User: A phenylalanine sits among the arginines of a helix in this target, a bacterial HTH cro/C1-type domain-containing protein. How does the nanobody meet it?

Target sequence: MVKPTRVTNDIRTLRFRHGEMTQAELAQRLGVTRQTVIAIEQGRYSPSLEMAFQIARVFGVPLDEVFQYPHEEVSAS

Starting nanobody: QVKLEESGGGLVQAGGSLRLSCAASGSTSSIRTMGWFRQAPGKEREFVADIIRRRGSTYYADSVKGRFTIYRDNYKNTVYLQMNSLKPEDTAVYYCNAITPNSAAEYWGQGTQVTVSS

This is the structural model for those sequences.
């Protein structure tokens, strides 16, 4: 059973900044299926650390501009 | 479901300024990025600028850097594009765009015409 990830990402934003790159084009650059890219973007699957860095490299940005872990307040408002 | 409404377009002379507005309504808490694209007749739609809500970071196409400023109103789900030193080449329909991190779909406004006369 795969748990949903709380890691968020800006991959769709970055793709749009880069000529509206399609999910298929990103998948080709990463050597994965389009379905894998879709799952990552939707937060259904957390990529490996290596894959996360590869994605950042495609867009030429630091990792934390691609993926973020939300601040969760312990006292939850 | 997010609805985007652009305003502020119009006719302006070269060297002039306009401010575009994009108001988001509906399920706006999921919006990650709001931004602007433009499409001139006979050309492909091109990126202009965006702003990521969480970090407030902005990004601009090279063709508009130093002339356009994107910013948001923290109390309203509204993003603005201040366009200064306008050129005839800036003539286009400007579209507001909103992106969510967990959706395959993006949201687009209907567009607002900006015409810059020489």
């Amino acid at each position: 059973m795969v748990k949903p990830t709380r890691v968020t990402n800006d991959i769709r934003t970055l793709r749009f900044r880069h000529g509206e790159m399609t999910q298929a084009e990103l998948a080709q650059r990463l050597g994965v299926t389009r379905q894998t890219v879709i799952a990552i973007e939707q937060g259904r699957y957390s990529p490996s650390l290596e894959m996360a860095f590869q994605i950042a490299r495609v867009f030429g940005v630091p990792l934390d501009e691609v993926f973020q872990y939300p601040h969760e307040e312990v006292s939850a408002s | 479901q997010v609805k985007l409404e652009e305003s502020g377009g119009g006719l302006v002379q070269a060297g002039g300024s306009l401010r575009l507005s994009c108001a988001a309504s509906g399920s706006t808490s999921s919006i990650r990025t709001m931004g602007w694209f433009r499409q001139a007749p006979g050309k492909e739609r091109e990126f202009v600028a965006d702003i990521i809500r969480r970090r407030g970071s902005t990004y601009y196409a090279d063709s508009v850097k130093g002339r356009f400023t994107i910013y948001r109103d923290n109390y309203k789900n509204t993003v603005y594009l201040q366009m200064n030193s306008l050129k005839p080449e800036d003539t286009a329909v400007y579209y507001c765009n909103a992106i969510t991190p967990n959706s395959a779909a993006e949201y687009w406004g209907q567009g607002t015409q900006v015409t810059v006369s020489s």

Advisor: The structures and outcomes here are all computational predictions, not experimental measurements. Numbering runs sequentially along each chain. The binder's Phe37, Ile99 and Glu106 pack against that residue, target Phe16. Around it, binder Arg32, Arg45, Asp50 and Glu106 form salt bridges with target Asp10, Glu20, Arg17 and Arg12, respectively.

User: Each mutant is built on, and compared with, the best design so far, the incumbent. What does threonine 33 to tyrosine do in the binder's CDR1?

Advisor: It ranks lower. Thr33 packs against and hydrogen-bonds to target Thr13; with the bulkier tyrosine, no reliable pose emerges.

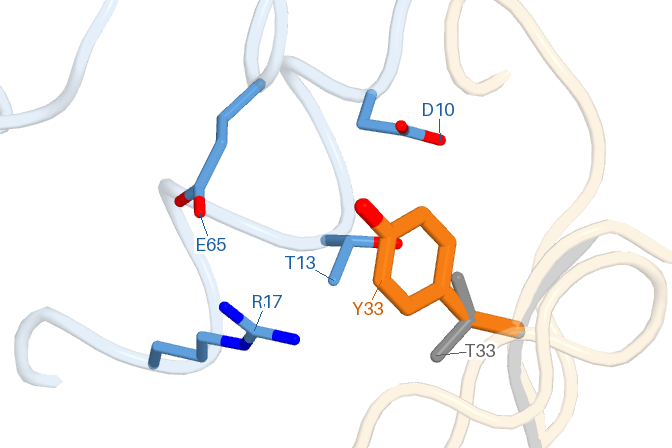
Threonine 33 to tyrosine, overlaid on the incumbent's pose near target Thr13, with old side chain gray, new orange and target residues blue. Only one of the repeated predictions is pictured each time, with dashes for its possible hydrogen bonds; some don't hold up in repeat predictions, and the text doesn't count them.

User: Glutamate 106 to aspartate, in CDR3?

Advisor: Computed binding goes up, making this the incumbent. The shorter acid keeps both the salt bridge to target Arg12 and the packing on Phe16. Some packing elsewhere disappears, so the contacts don't explain the gain.

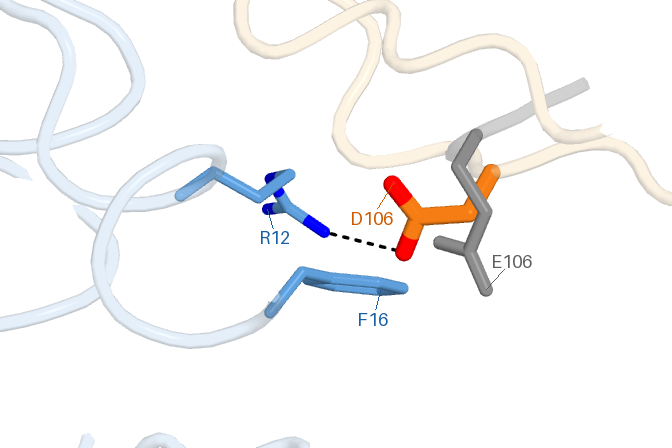
Glutamate 106 to aspartate, with target Arg12 and Phe16.

User: And threonine 33 to tyrosine on that background?

Advisor: It ranks far lower. The hydrogen bond to target Thr13 again gives way to an uncertain pose.

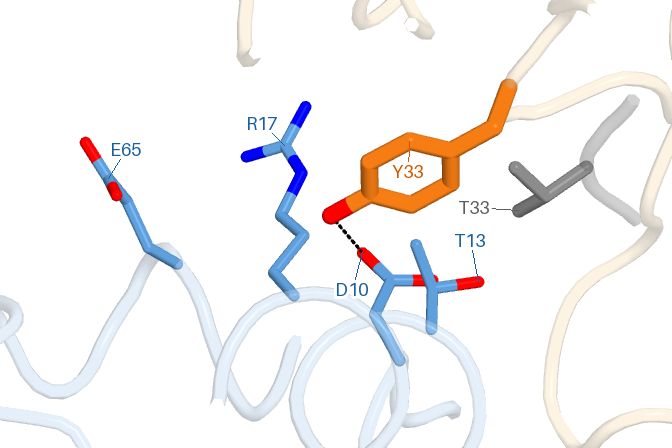
Threonine 33 to tyrosine, with target Asp10 and Thr13.

User: Isoleucine 52 to asparagine and tyrosine 59 to histidine in CDR2, plus serine 103 to glycine in CDR3?

Advisor: The mutant is inferior by the score. Position 52 stops packing on target Thr13, and binder Arg55 loses a salt bridge to Asp10. That may outweigh new hydrogen bonds from His59, the Gly103 backbone and Asn102 to target Arg17, Arg12 and Asn9, respectively.

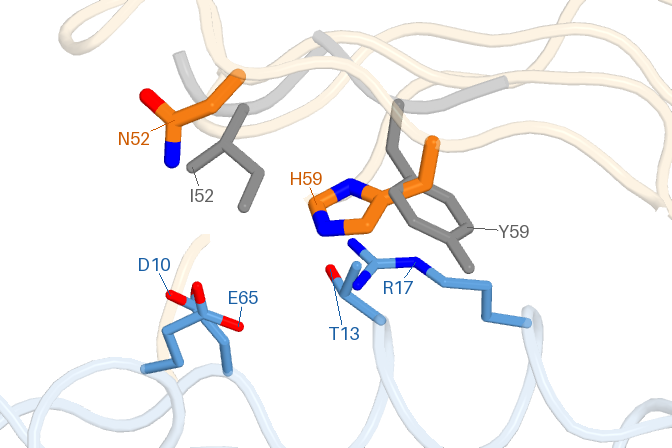
Tyrosine 59 to histidine and isoleucine 52 to asparagine, with target Thr13 and Arg17.

User: Isoleucine 52 to aspartate, isoleucine 99 to serine and alanine 105 to glutamate?

Advisor: Computed binding drops sharply. The isoleucines covered target Arg12, Thr13 and Phe16 between them, and the mutant cannot be placed reliably. Small polar replacements probably suit that surface poorly.

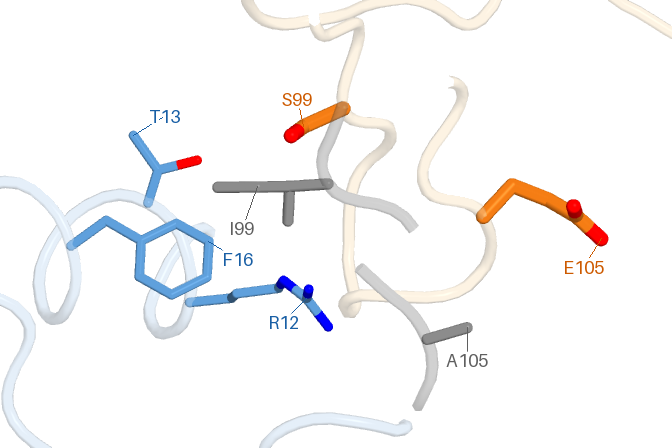
Isoleucine 99 to serine and alanine 105 to glutamate, with target Arg12 and Phe16.

User: Isoleucine 52 to arginine, arginine 54 to serine and alanine 105 to serine?

Advisor: This ranks lower. Arg52 trades packing on target Thr13 for a salt bridge to Asp10, while binder Arg55 loses its own bridge there and a bond to the Asp64 backbone. One arginine may simply displace another. Ser54 makes no lasting contact, and Ser105's backbone bonds to target Arg12.

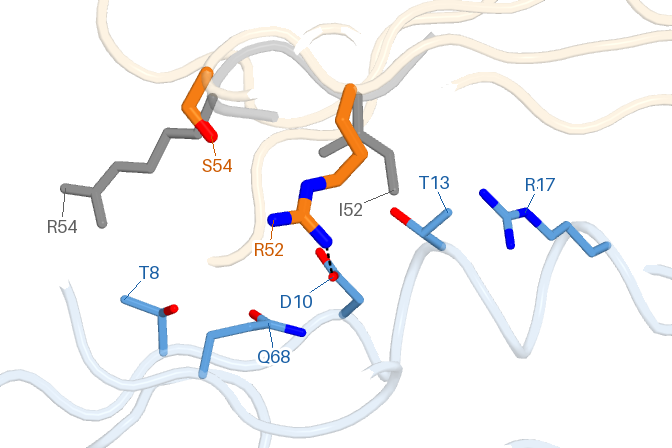
Isoleucine 52 to arginine and arginine 54 to serine, with target Thr8, Asp10 and Thr13.

User: Isoleucine 52 to asparagine, tyrosine 59 to histidine and isoleucine 99 to methionine?

Advisor: This mutant is superior by the score and becomes the incumbent. The pose shifts: His59 hydrogen-bonds to target Arg17, binder Asn102 bonds to the Asn9 backbone, and positions 33 and 52 lose their hydrogen bond and packing, respectively, with Thr13. Flexible Met99 covers the same target residues as isoleucine. The first two substitutions ranked lower alongside Gly103, suggesting that Met99, keeping Ser103, or both matter.

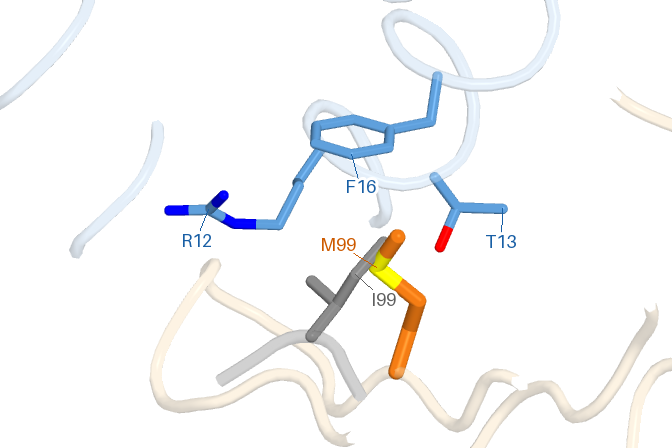
Isoleucine 99 to methionine, with target Arg12, Thr13 and Phe16.

User: Arginine 32 to proline, aspartate 50 to alanine and serine 103 to aspartate?

Advisor: It ranks much lower, with no dependable pose. The side chains bridging to target Asp10 and Arg17 are gone, and an acid replaces the serine that bonded to target Glu41, inviting repulsion.

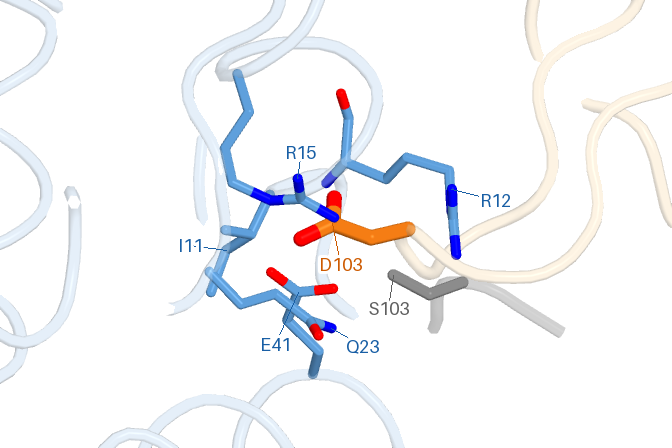
Serine 103 to aspartate, overlaid on the incumbent's pose near target Arg12 and Glu41.

User: Arginine 32 to serine, histidine 59 to isoleucine and proline 101 to asparagine?

Advisor: Computed binding falls steeply, and the pose is unresolved. Serine cannot reproduce Arg32's salt bridge, nor isoleucine His59's hydrogen bond to target Arg17. Pro101 only grazed the target.

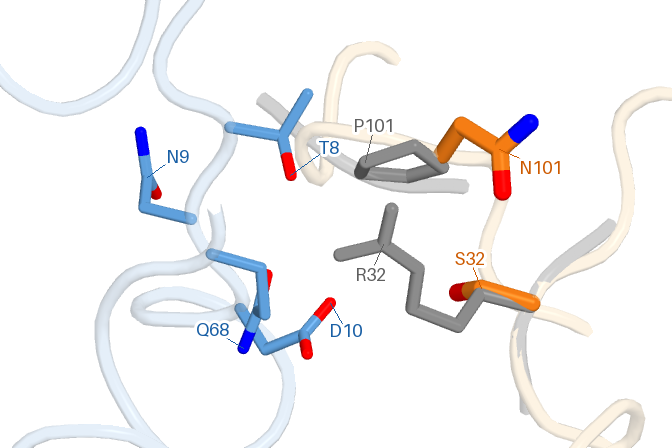
Arginine 32 to serine and proline 101 to asparagine, overlaid on the incumbent's pose near target Thr8 and Asp10.

User: Arginine 32 to leucine alone?

Advisor: It is far inferior by the score. Arg32 pairs with target Asp10 and hydrogen-bonds to Thr8 and Gln68. Leucine's side chain can do neither, which probably explains why no convincing pose remains.

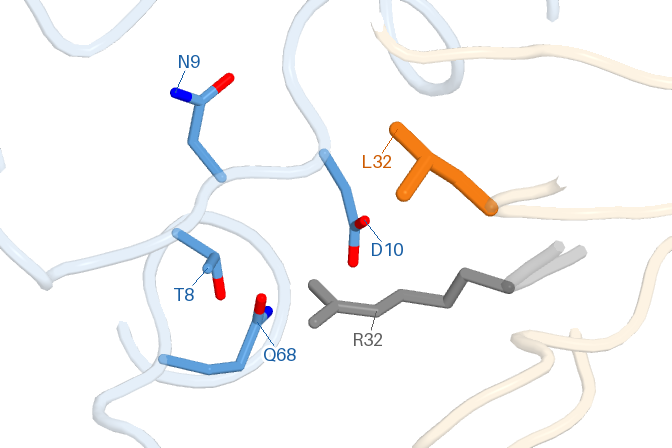
Arginine 32 to leucine, with target Thr8, Asp10 and Gln68.

User: Histidine 59 to tyrosine, methionine 99 to isoleucine and serine 103 to glycine?

Advisor: The mutant ranks far lower. Packing at 59 and 99 persists, but the hydrogen bonds to target Arg17 and Glu41 vanish, while Gly103 gains a backbone bond to Arg12.

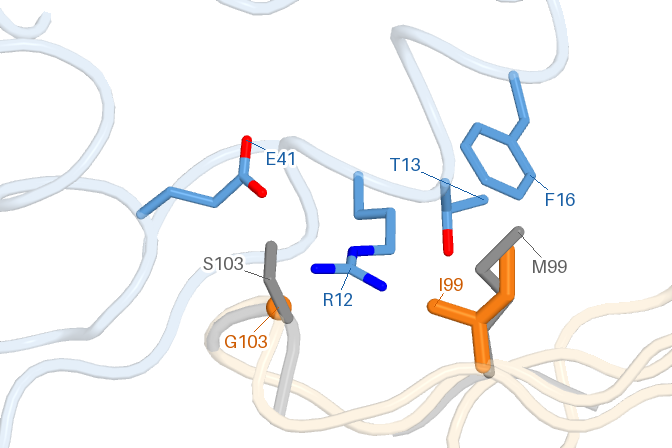
Methionine 99 to isoleucine and serine 103 to glycine, with target Arg12, Phe16 and Glu41.

User: Serine 103 to lysine?

Advisor: Computed binding goes down markedly. Serine packs on target Arg12 and hydrogen-bonds to Glu41. Lysine, despite its complementary charge, makes only a backbone bond with Glu41, so the spot seems to suit a small polar group.

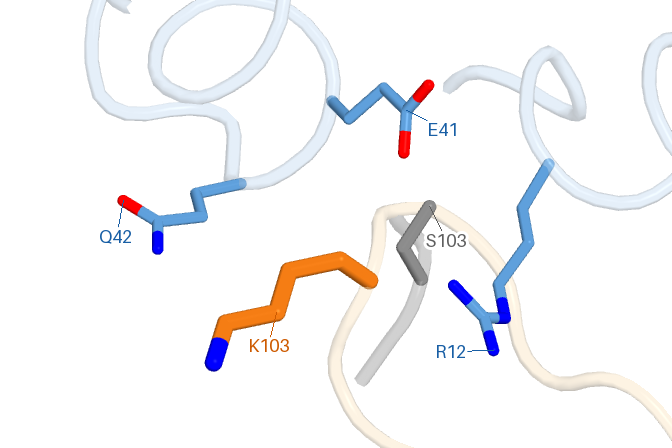
Serine 103 to lysine, with target Arg12 and Glu41.

User: Arginine 32 to phenylalanine, asparagine 102 to serine and serine 103 to tyrosine?

Advisor: This is greatly inferior by the score and has no trustworthy pose. It replaces the partners of target Asp10, Asn9 and Glu41 at once, so the blame cannot be divided.

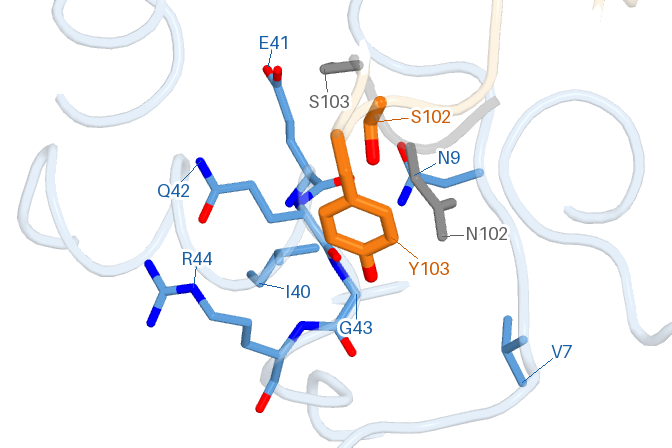
Asparagine 102 to serine and serine 103 to tyrosine, overlaid on the incumbent's pose near target Asn9 and Glu41.

User: Histidine 59 to tyrosine by itself?

Advisor: The ranking is essentially unchanged, and the incumbent stays. Tyrosine loses the hydrogen bond but still packs on target Arg17, so either ring seems adequate. The earlier drop with Ile99 and Gly103 therefore probably involves those substitutions.

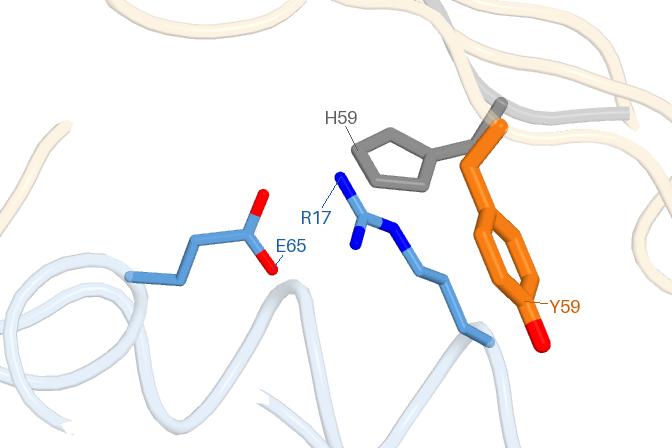
Histidine 59 to tyrosine, with target Arg17 and Glu65.

User: Threonine 33 to tyrosine, threonine 100 to serine and alanine 105 to glycine?

Advisor: Computed binding goes up, giving a new incumbent. Tyr33 packs on target Asp10 as well as Thr13, while positions 100 and 105 have no stable target contact before or after. Thr33 had already lost its hydrogen bond in the shifted pose, so tyrosine may now cost less, though the smaller CDR3 residues could also contribute.

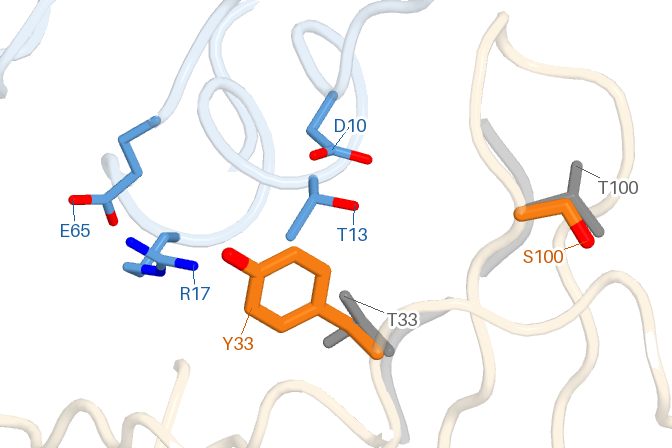
Threonine 33 to tyrosine and threonine 100 to serine, with target Asp10 and Thr13.

User: Arginine 32 to aspartate, tyrosine 33 to valine and serine 103 to threonine?

Advisor: It ranks far lower, without a credible pose. An acid in place of Arg32 likely repels target Asp10, and the ring covering Asp10 and Thr13 and the serine bonding to Glu41 change too.

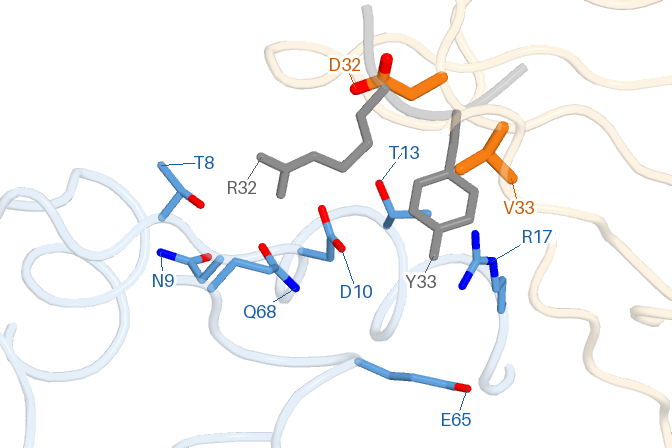
Arginine 32 to aspartate and tyrosine 33 to valine, with target Asp10, Thr13 and Gln68.

User: Tyrosine 33 to threonine, histidine 59 to tyrosine and methionine 99 to isoleucine?

Advisor: Computed binding declines heavily. The pose moves, and Thr33 regains its bond to target Thr13, while Ile99 still packs on Arg12 and Phe16. However, position 59 loses hydrogen bonds to target Arg17 and Glu65, and binder Asn102 loses its Thr8 packing and bonds to the Asn9 backbone, plausibly a costly exchange.

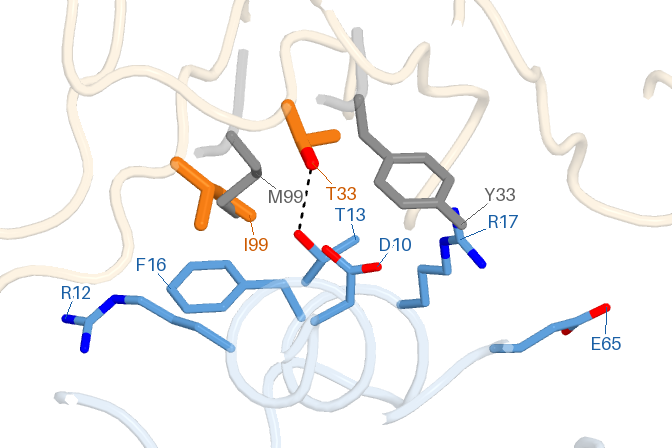
Methionine 99 to isoleucine and tyrosine 33 to threonine, with target Asp10, Thr13 and Phe16.

User: Arginine 54 to glycine, in CDR2?

Advisor: It is about level by the score, so the incumbent stays. Neither residue contacts the target consistently.

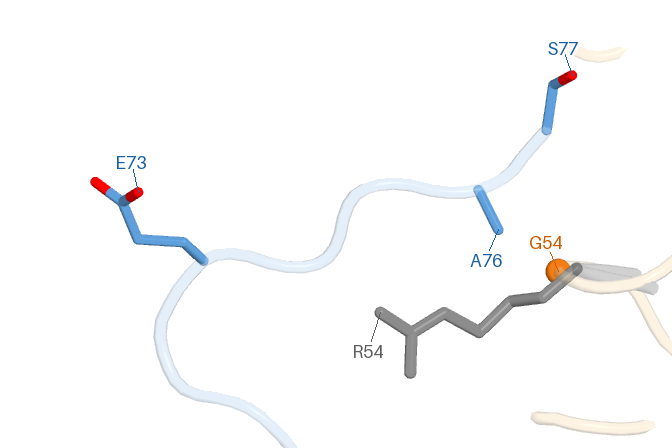
Arginine 54 to glycine, with target Glu73, Ala76 and Ser77.

User: Which design leads overall, and what does this target want?

Advisor: The leader carries Tyr33, Asn52, His59, Met99, Ser100, Gly105 and Asp106. It ranks far above the start, with a moderately confident predicted interface.

Final nanobody: QVKLEESGGGLVQAGGSLRLSCAASGSTSSIRYMGWFRQAPGKEREFVADINRRRGSTHYADSVKGRFTIYRDNYKNTVYLQMNSLKPEDTAVYYCNAMSPNSAGDYWGQGTQVTVSS

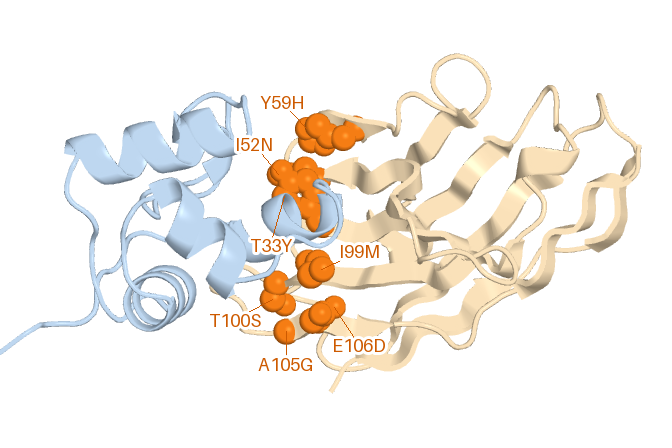
The final complex, target pale blue and binder pale orange, with side chains that differ from the start as orange spheres.

The predictions favor opposite charges around a hydrophobic patch. Binder Arg32 meets target Asp10, Thr8 and Gln68, and aspartate, in preference to glutamate, at 106 meets Arg12. Binder Arg45 pairs with target Glu20, while Asp50, Phe47 and a ring at 59 hold Arg17. Phe37, Met99 and Trp108 cover target Phe16.

In CDR3, they favor Asn102 against target Asn9 and a small serine at 103 beside Glu41. Tyr33 is favored only together with the later substitutions. The predictions argue against replacing Arg32 or putting lysine at 103, and against a small polar residue at 99, although that appears only in combination.